A phenylalanine on a helix of the target, a response regulator from Chloroflexales, stands out in a largely hydrophobic site bordered by a proline-containing loop. The binder is a helical minibinder of 63 residues.

Target sequence: MASVLIVEDDWMHRDFLVRLLQIKGYEVRVAVSGEDAISDIGHHMPDAVVLDMGLPGISGYQVAHMIRTGAETNQIPIIALTAFALSEDYDRAMKAGCNAFETKPVDLDALHAKLQSLIAQRSASIS

Starting binder sequence: RKPLSPEKTRLAYFVQMSDETLREMLGDEEEFRRIKRARNAIKRALKARGLPFNAANIREYLA

Modelled complex:
């Protein structure tokens, strides 16, 4: 069973994301801030992170960067969530180290497909 | 860009779900049928404009 950490401060988006990923069979954990996300990852490394870029406090971009600089965490798949679908948002997320990008409100099937692909690619990695 | 109202946000999530997922999320047959009618209306409106049925275009339509 693959584990996913959802980092989202908005209760409605968080509720939908949790319920939808649980239906797909993921073990789901939540963090309501970037600070909580970093702490959670430090205790339990997830198979993937679904990360809102627009977090208050430390931003999703900062969280992605911190994940990428950690020796044990630098390969964790990250899917960025944004309320906006501008090319600059995409470029910024990818520069911060995100692997993929989704627009809120999120299409569950697209999110699930990306999670499956990224988690499988990590497991199949050949150096 | 402005966020959708809570009601429109719920609708945007629901219309993107498969019928199977909607049934799991909604216990009420009337609500299920309402969501399916809304989904079909949005699909028709986007198709008339040559736009794909995706999160961004659904959000823009409901805004």
């Amino acid at each position: 069973m693959a584990s996913v950490l959802i980092v989202e401060d908005d209760w409605m988006h968080r509720d939908f994301l949790v319920r939808l990923l649980q239906i797909k069979g993921y073990e789901v954990r939540v963090a309501v801030s970037g600070e909580d996300a970093i702490s959670d990852i430090g205790h339990h490394m997830p198979d993937a992170v679904v990360l809102d870029m627009g977090l208050p406090g430390i931003s999703g971009y900062q969280v992605a960067h911190m994940i990428r600089t950690g020796a044990e965490t630098n390969q964790i798949p990250i899917i960025a969530l944004t309320a906006f679908a501008l090319s600059e948002d995409y470029d910024r997320a990818m520069k911060a180290g995100c692997n993929a990008f989704e627009t809120k409100p999120v299409d569950l099937d697209a999110l699930h497909a990306k999670l499956q692909s990224l988690i499988a690619q990590r497991s199949a990695s050949i150096s | 860009r402005k966020p959708l109202s809570p009601e429109k946000t719920r609708l945007a999530y629901f219309v993107q779900m498969s019928d199977e997922t909607l049934r799991e999320m909604l216990g009420d047959e009337e609500e299920f049928r309402r969501i399916k009618r809304a989904r079909n209306a949005i699909k028709r409106a986007l198709k008339a404009r040559g736009l794909p049925f995706n999160a961004a275009n659904i959000r823009e339509y409901l805004a």

All structures and binding effects described here are model predictions, not experimental findings.

At the start, binder Arg10, Tyr13, Phe14, Met17 and Met25 surround that phenylalanine, target Phe16. Binder Gln16 hydrogen-bonds to the target backbone at Pro105, and binder Arg59 does so at Ala83 and Lys104. All mutations are in the binder, and each mutant is compared with the parent sequence, meaning the best design so far.

## Mutant 1

For p.Tyr13Trp, the predicted effect is detrimental. In the binder's first helix, Tyr13 hydrogen-bonds to target His13 and lies against Phe16, Pro105 and Val106. Tryptophan enlarges the ring and removes the hydroxyl, but the mutant cannot be placed reliably on the target, so the cause remains open.

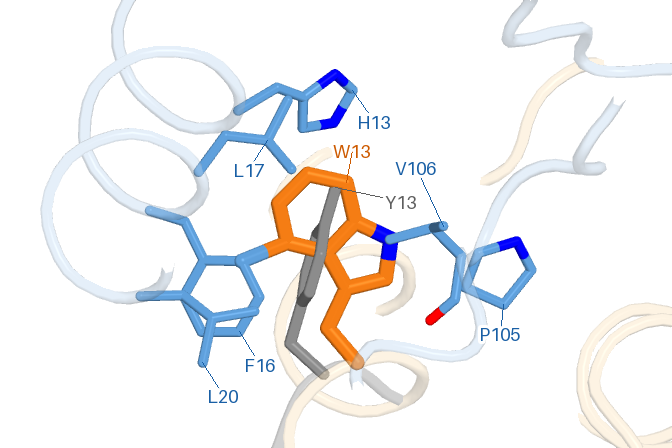
Close-up of p.Tyr13Trp, with the old side chain gray, the new one orange and target residues, including His13, Phe16 and Pro105, blue. Throughout, dashed lines are the polar contacts of just the one model drawn; the text follows the consensus of the predictions, so the two can differ.

## Mutant 2

What p.Arg1Val does to modelled binding is essentially nothing. Arg1, in the binder's N-terminal loop, rests on target Phe84 and Leu86, whereas valine reaches only Phe84. The Leu86 contact appears to contribute little, and the parent sequence is kept.

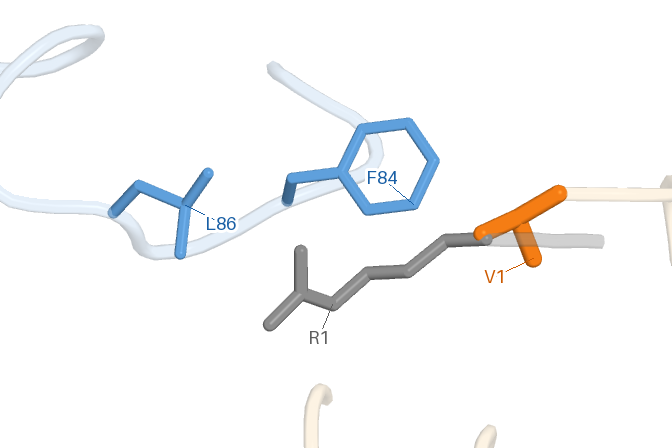
p.Arg1Val beside target Phe84 and Leu86.

## Mutant 3

Modelling p.Met17Phe suggests poorer binding to the target. Met17, in the loop after the binder's first helix, touches target Phe16 and Leu20. No dependable pose emerges for the mutant; a rigid ring may fit here less readily than a flexible chain.

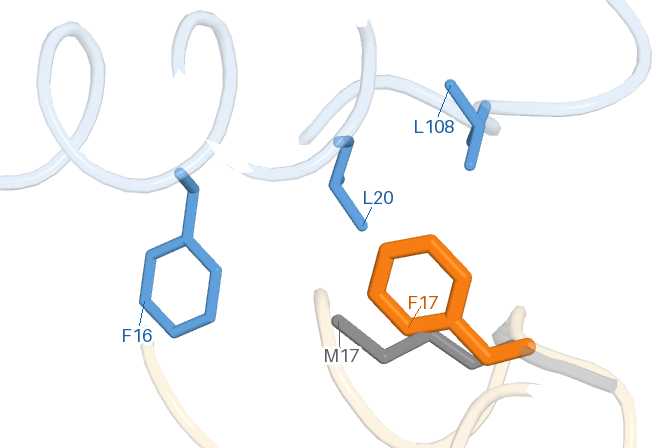
p.Met17Phe overlaid on the parent pose, with target Phe16, Leu20 and Leu108.

## Mutant 4

Under p.Tyr13Ser, predicted affinity goes down. The new contacts are uncertain, but serine is probably too short to replace a ring that spans from target His13 and Phe16 to Pro105 and Val106, even though it retains a hydroxyl.

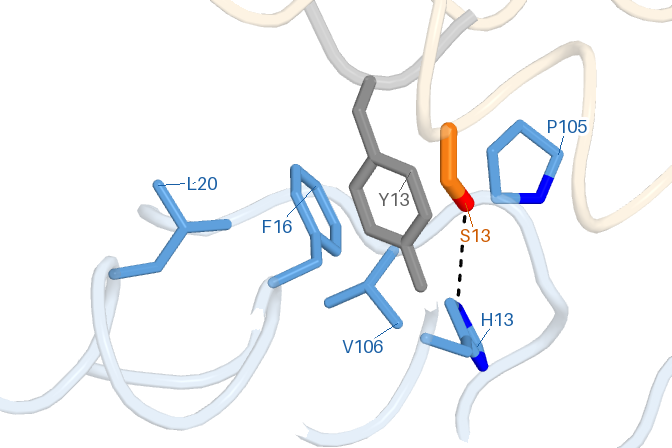
p.Tyr13Ser among target His13, Phe16, Pro105 and Val106.

## Mutant 5

If p.Lys8Gln, p.Thr9Leu, p.Ala12Leu and p.Met25Phe are introduced, binding is expected to be impaired. Binder Lys8 has no stable partner, Thr9 meets target Met12, and Ala12 meets target Pro105. Met25, in the second helix, covers target Phe16, Arg19, Leu20 and Ile23. Three contacting side chains grow at once, and no single mutation can be blamed.

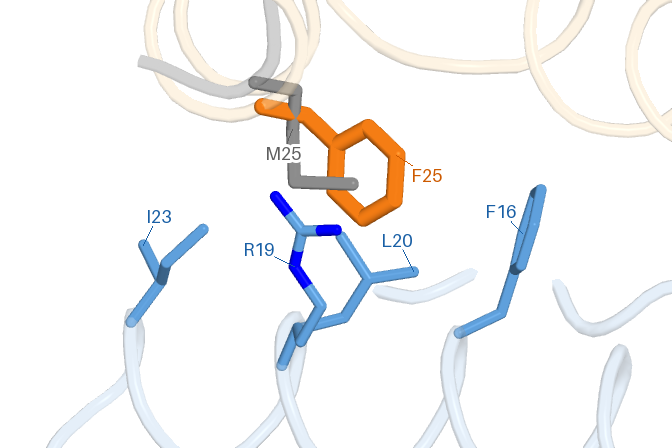
p.Met25Phe with target Phe16, Arg19, Leu20 and Ile23.

## Mutant 6

The computed binding outcome for p.Tyr13Phe is a loss. Only the hydroxyl is removed, which suggests that its hydrogen bond to target His13 helps seat a ring of this size. The mutant's placement is too uncertain to confirm this.

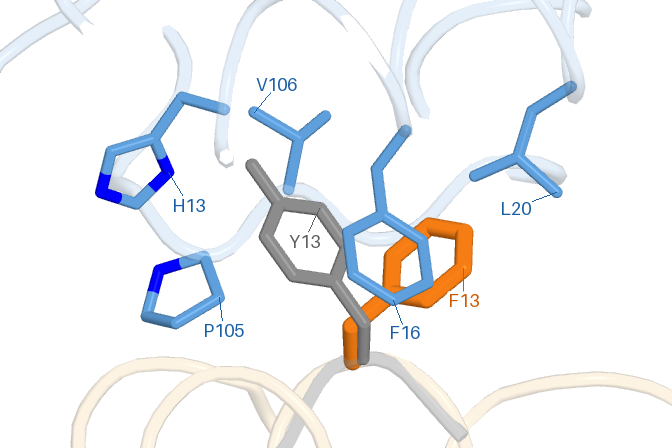
p.Tyr13Phe overlaid on the parent pose, with target His13, Phe16 and Pro105.

## Mutant 7

For p.Arg1Glu, the predicted effect is inconsequential. Glutamate only grazes target Phe84 and gives up Leu86. This parent sequence seems indifferent even to charge reversal at its first residue, and it is retained.

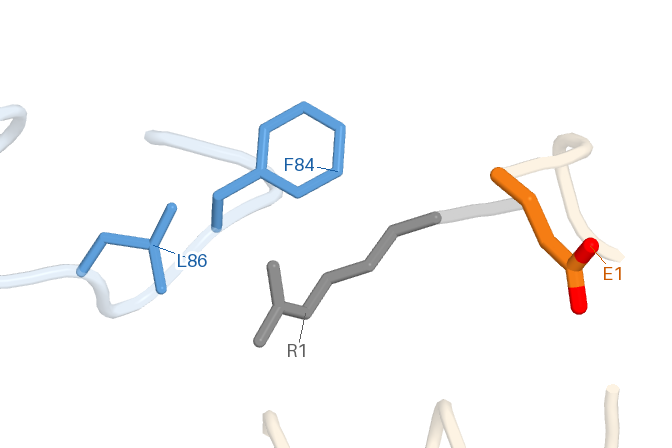
p.Arg1Glu beside target Phe84 and Leu86.

## Mutant 8

Together, p.Pro6Asp, p.Arg10Met, p.Tyr13Trp and p.Glu24Lys reduce modelled binding. In the parent sequence, Pro6 brushes target Met12, Arg10 lies across target Met12 and Phe16, and Glu24 touches target Ile23. The mutant has no reliable pose. It includes the tryptophan already unfavorable alone, but the other mutations may also contribute.

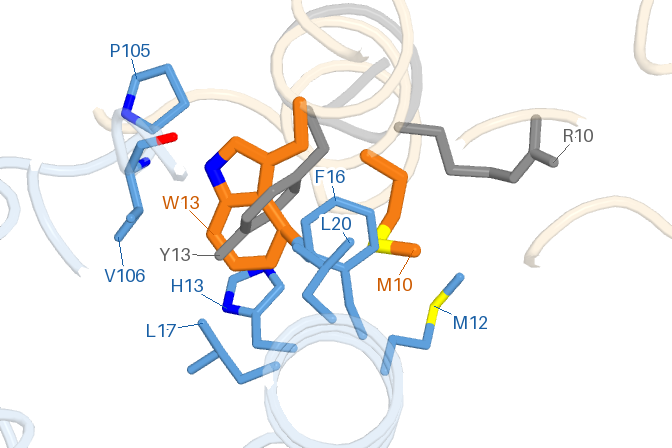
p.Tyr13Trp and p.Arg10Met with target Met12, His13 and Phe16.

## Mutant 9

Modelling p.Arg10Ala, p.Gln16Asp, p.Met17Gln and p.Glu24Gln suggests poorer binding. All four original residues touch the target, and the new contacts are unresolved. Alanine may uncover target Met12 and Phe16, and aspartate may be repelled by target Asp107, although neither effect is isolated.

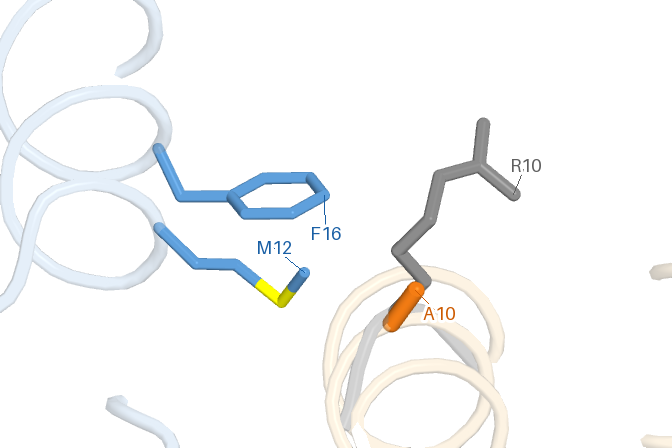
p.Arg10Ala overlaid on the parent pose, with target Met12 and Phe16.

## Mutant 10

Under p.Tyr13Asp, p.Met17Pro, p.Glu24Pro and p.Arg59Glu, predicted affinity falls. With no trustworthy pose, several explanations remain: a charge replaces the central ring, proline may distort the binder's loop or second helix, and glutamate cannot donate arginine's hydrogen bonds to the target backbone.

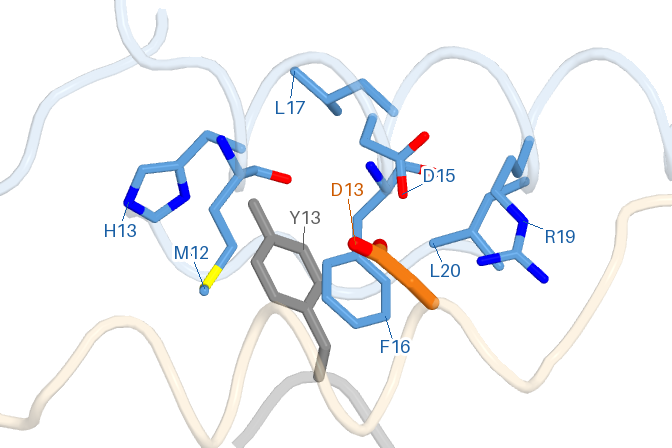
p.Tyr13Asp overlaid on the parent pose, with target His13, Asp15 and Phe16.

## Mutant 11

If p.Tyr13Trp, p.Met17Gln, p.Met25Phe and p.Arg59His are introduced, binding is expected to improve. Binder Trp13 loses the hydrogen bond to target His13 but keeps tyrosine's packing partners and adds target Leu17, Leu20 and Lys104. Binder Gln17 leaves target Phe16 and stays against Leu20, while its amide hydrogen-bonds to the backbone of Val106 and Leu108. Binder Phe25 covers the same residues as methionine did.

In exchange, His59 in the fourth helix makes no lasting contact, binder Ala12 draws back from target Pro105, and binder Gln16 loses its hydrogen bond there. Binder Arg1 moves from target Phe84 to the backbone of Ala83. Because tryptophan alone is unfavorable, the gain apparently depends on the combination. All four mutations enter the new parent sequence.

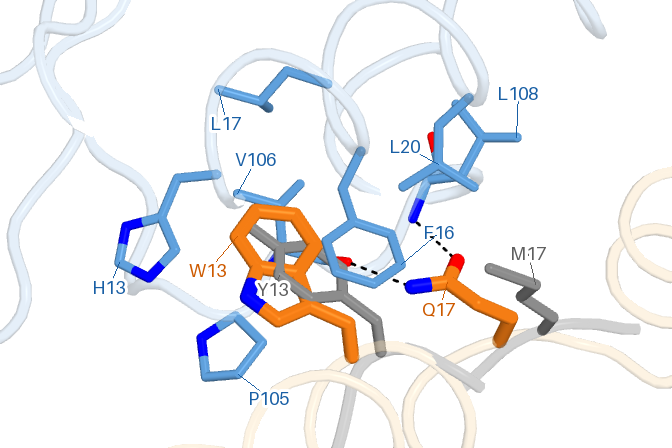
p.Tyr13Trp and p.Met17Gln with target Phe16, Leu17, Leu20, Val106 and Leu108.

## Mutant 12

The computed binding outcome for p.Arg1Leu, p.Pro6Glu, p.Trp13Phe and p.Phe25Lys is a large loss. The mutant cannot be positioned with confidence. Plausibly, the smaller ring fills less of tryptophan's space, and lysine brings charge against target Phe16, Leu20 and Ile23, but the four effects cannot be separated.

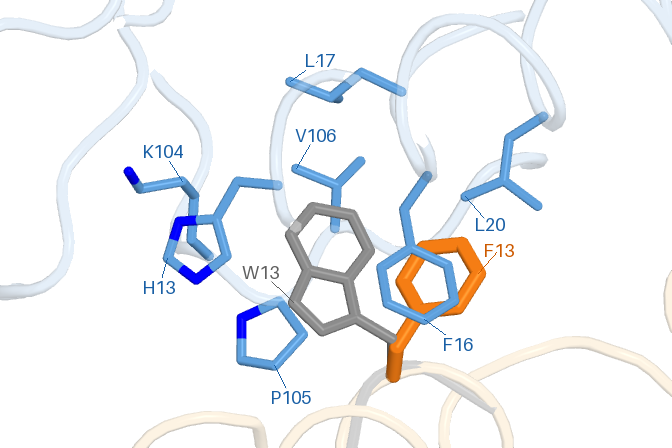
p.Trp13Phe overlaid on the parent pose, with target Phe16, Leu17 and Pro105.

## Mutant 13

For p.Thr9Leu, the predicted effect is strongly detrimental. Thr9, in the binder's first helix, contacts only target Met12, and the mutant yields no settled pose. Leucine may be too bulky here, although the contacts do not explain so large an effect.

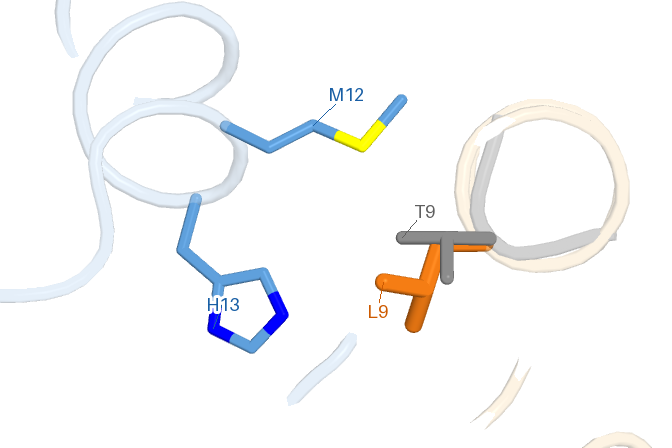
p.Thr9Leu overlaid on the parent pose, with target Met12 and His13.

## Mutant 14

Together, p.Pro6Ser, p.Ala12Gly, p.Gln17Leu and p.Thr21Gly sharply reduce modelled binding. Binder Pro6, Ala12 and Thr21 lie by target Met12, Pro105 and Leu108, respectively; their replacements cannot be placed reliably. Leucine cannot reproduce the hydrogen bonds of binder Gln17, and the glycines may loosen two helices. Either could contribute.

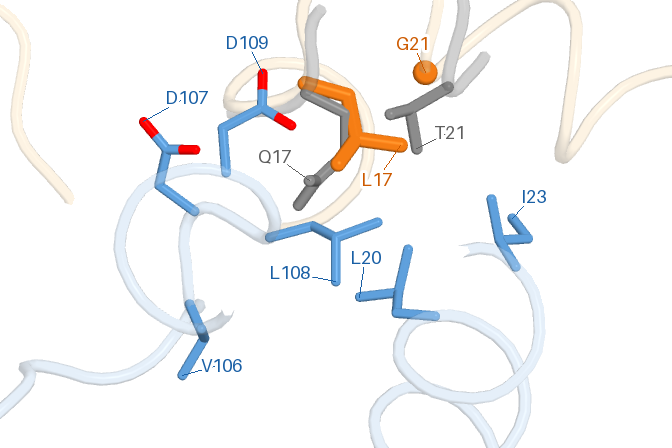
p.Gln17Leu and p.Thr21Gly overlaid on the parent pose, with target Leu20, Val106 and Leu108.

## Mutant 15

Modelling p.Gln16Arg suggests much better binding to the target. At the end of the binder's first helix, Gln16 merely rests on target Pro105. Arginine keeps that contact, hydrogen-bonds to the Pro105 backbone and lies against target Asp107. Its length probably restores the reach to this loop, and its positive charge may suit the nearby aspartate. The mutation is carried into the parent sequence.

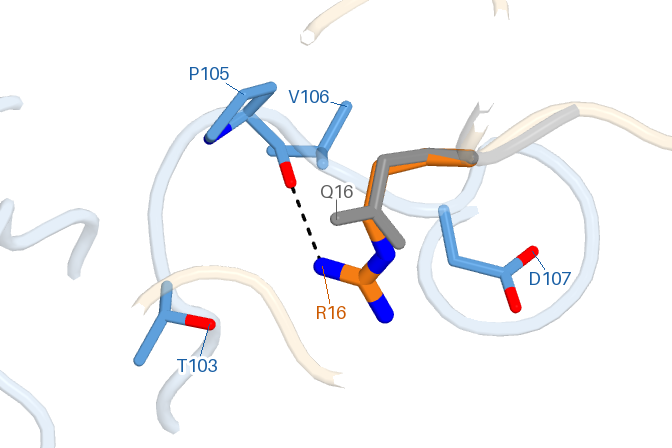
p.Gln16Arg with target Thr103, Pro105, Val106 and Asp107.

## Mutant 16

Under p.Trp13Tyr, predicted affinity drops steeply. Tyrosine regains the hydrogen bond to target His13 but loses Leu17 and Lys104, and added contacts from binder Arg1 and Pro6 do not compensate. In this background, the broader packing of the indole appears to be worth more than the hydroxyl.

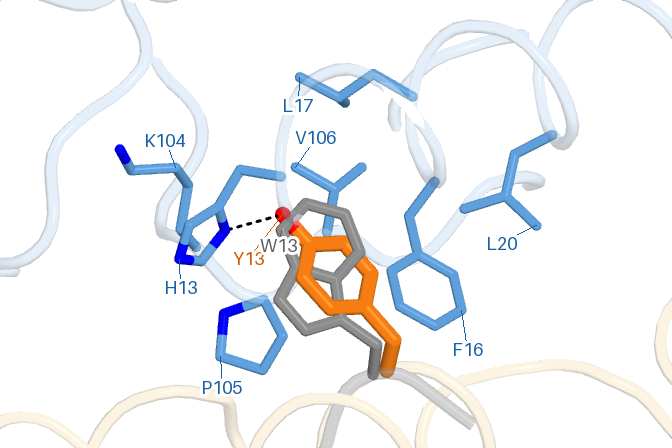
p.Trp13Tyr among target His13, Phe16, Leu17 and Lys104.

## Mutant 17

If p.Arg1Glu is introduced into the current parent sequence, binding is expected to weaken. Binder Arg1 now hydrogen-bonds to the backbone of target Ala83, whereas glutamate only leans on Phe84. Arg1 lacks that bond in the starting design, which may explain why the same mutation is neutral there.

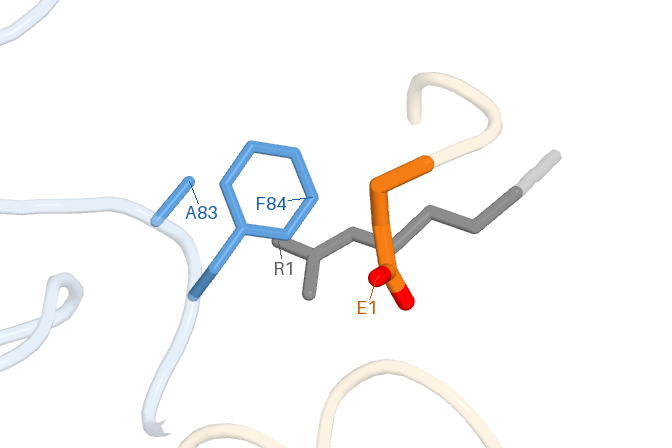
p.Arg1Glu beside target Ala83 and Phe84.

## Mutant 18

The computed binding outcome for p.Thr9Ile, p.Trp13Tyr, p.Phe14Leu and p.Gln17Met is a large loss. Binder Ile9 still meets target Met12, but Leu14 no longer holds target Phe16. Binder Met17 keeps target Leu20 without glutamine's hydrogen bonds. Tyrosine bonds to target His13 and reaches Leu108 while giving up Leu17, Leu20 and Lys104. That mutation is very costly alone, so the share of the others is unclear.

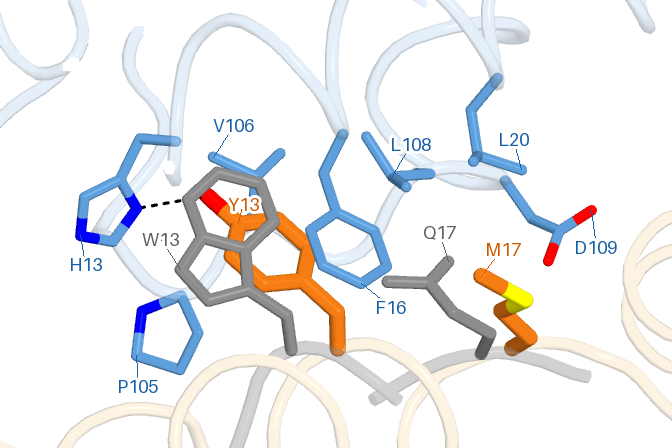
p.Trp13Tyr and p.Gln17Met with target His13, Phe16, Leu20, Val106 and Leu108.

## Final design and target preferences

The best design is mutant 15, which carries p.Tyr13Trp, p.Gln16Arg, p.Met17Gln, p.Met25Phe and p.Arg59His. It has a confidently modelled interface and is predicted to bind far better than the starting design.

Final binder sequence: RKPLSPEKTRLAWFVRQSDETLREFLGDEEEFRRIKRARNAIKRALKARGLPFNAANIHEYLA

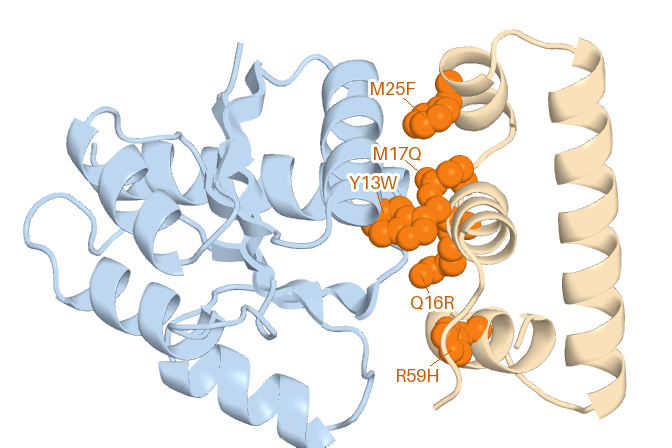
The whole final complex, with the target pale blue, the binder pale orange and side chains that differ from the start as orange spheres.

The predictions favor a binder that covers the hydrophobic face around target Phe16 and hydrogen-bonds to the target backbone from Pro105 to Leu108. Tryptophan at binder position 13 bridges these two surfaces, although it is favored only alongside the mutations that accompany it. Phenylalanines at binder positions 14 and 25 extend the cover, with the advantage of Phe25 over methionine untested alone. Arginine at 16 and glutamine at 17 supply the backbone hydrogen bonds, arginine giving the clearest single gain. At the edges, the predictions favor threonine over leucine at 9, and arginine over glutamate at 1 once it reaches target Ala83.

Changes to avoid in the binder are smaller side chains at 13 and, judging from the starting design, phenylalanine at 17. Evidence from combined mutations also argues, less firmly, against aspartate at 16, nonpolar replacements for Gln17, lysine at 25, and new glycines or prolines in the contacting helices.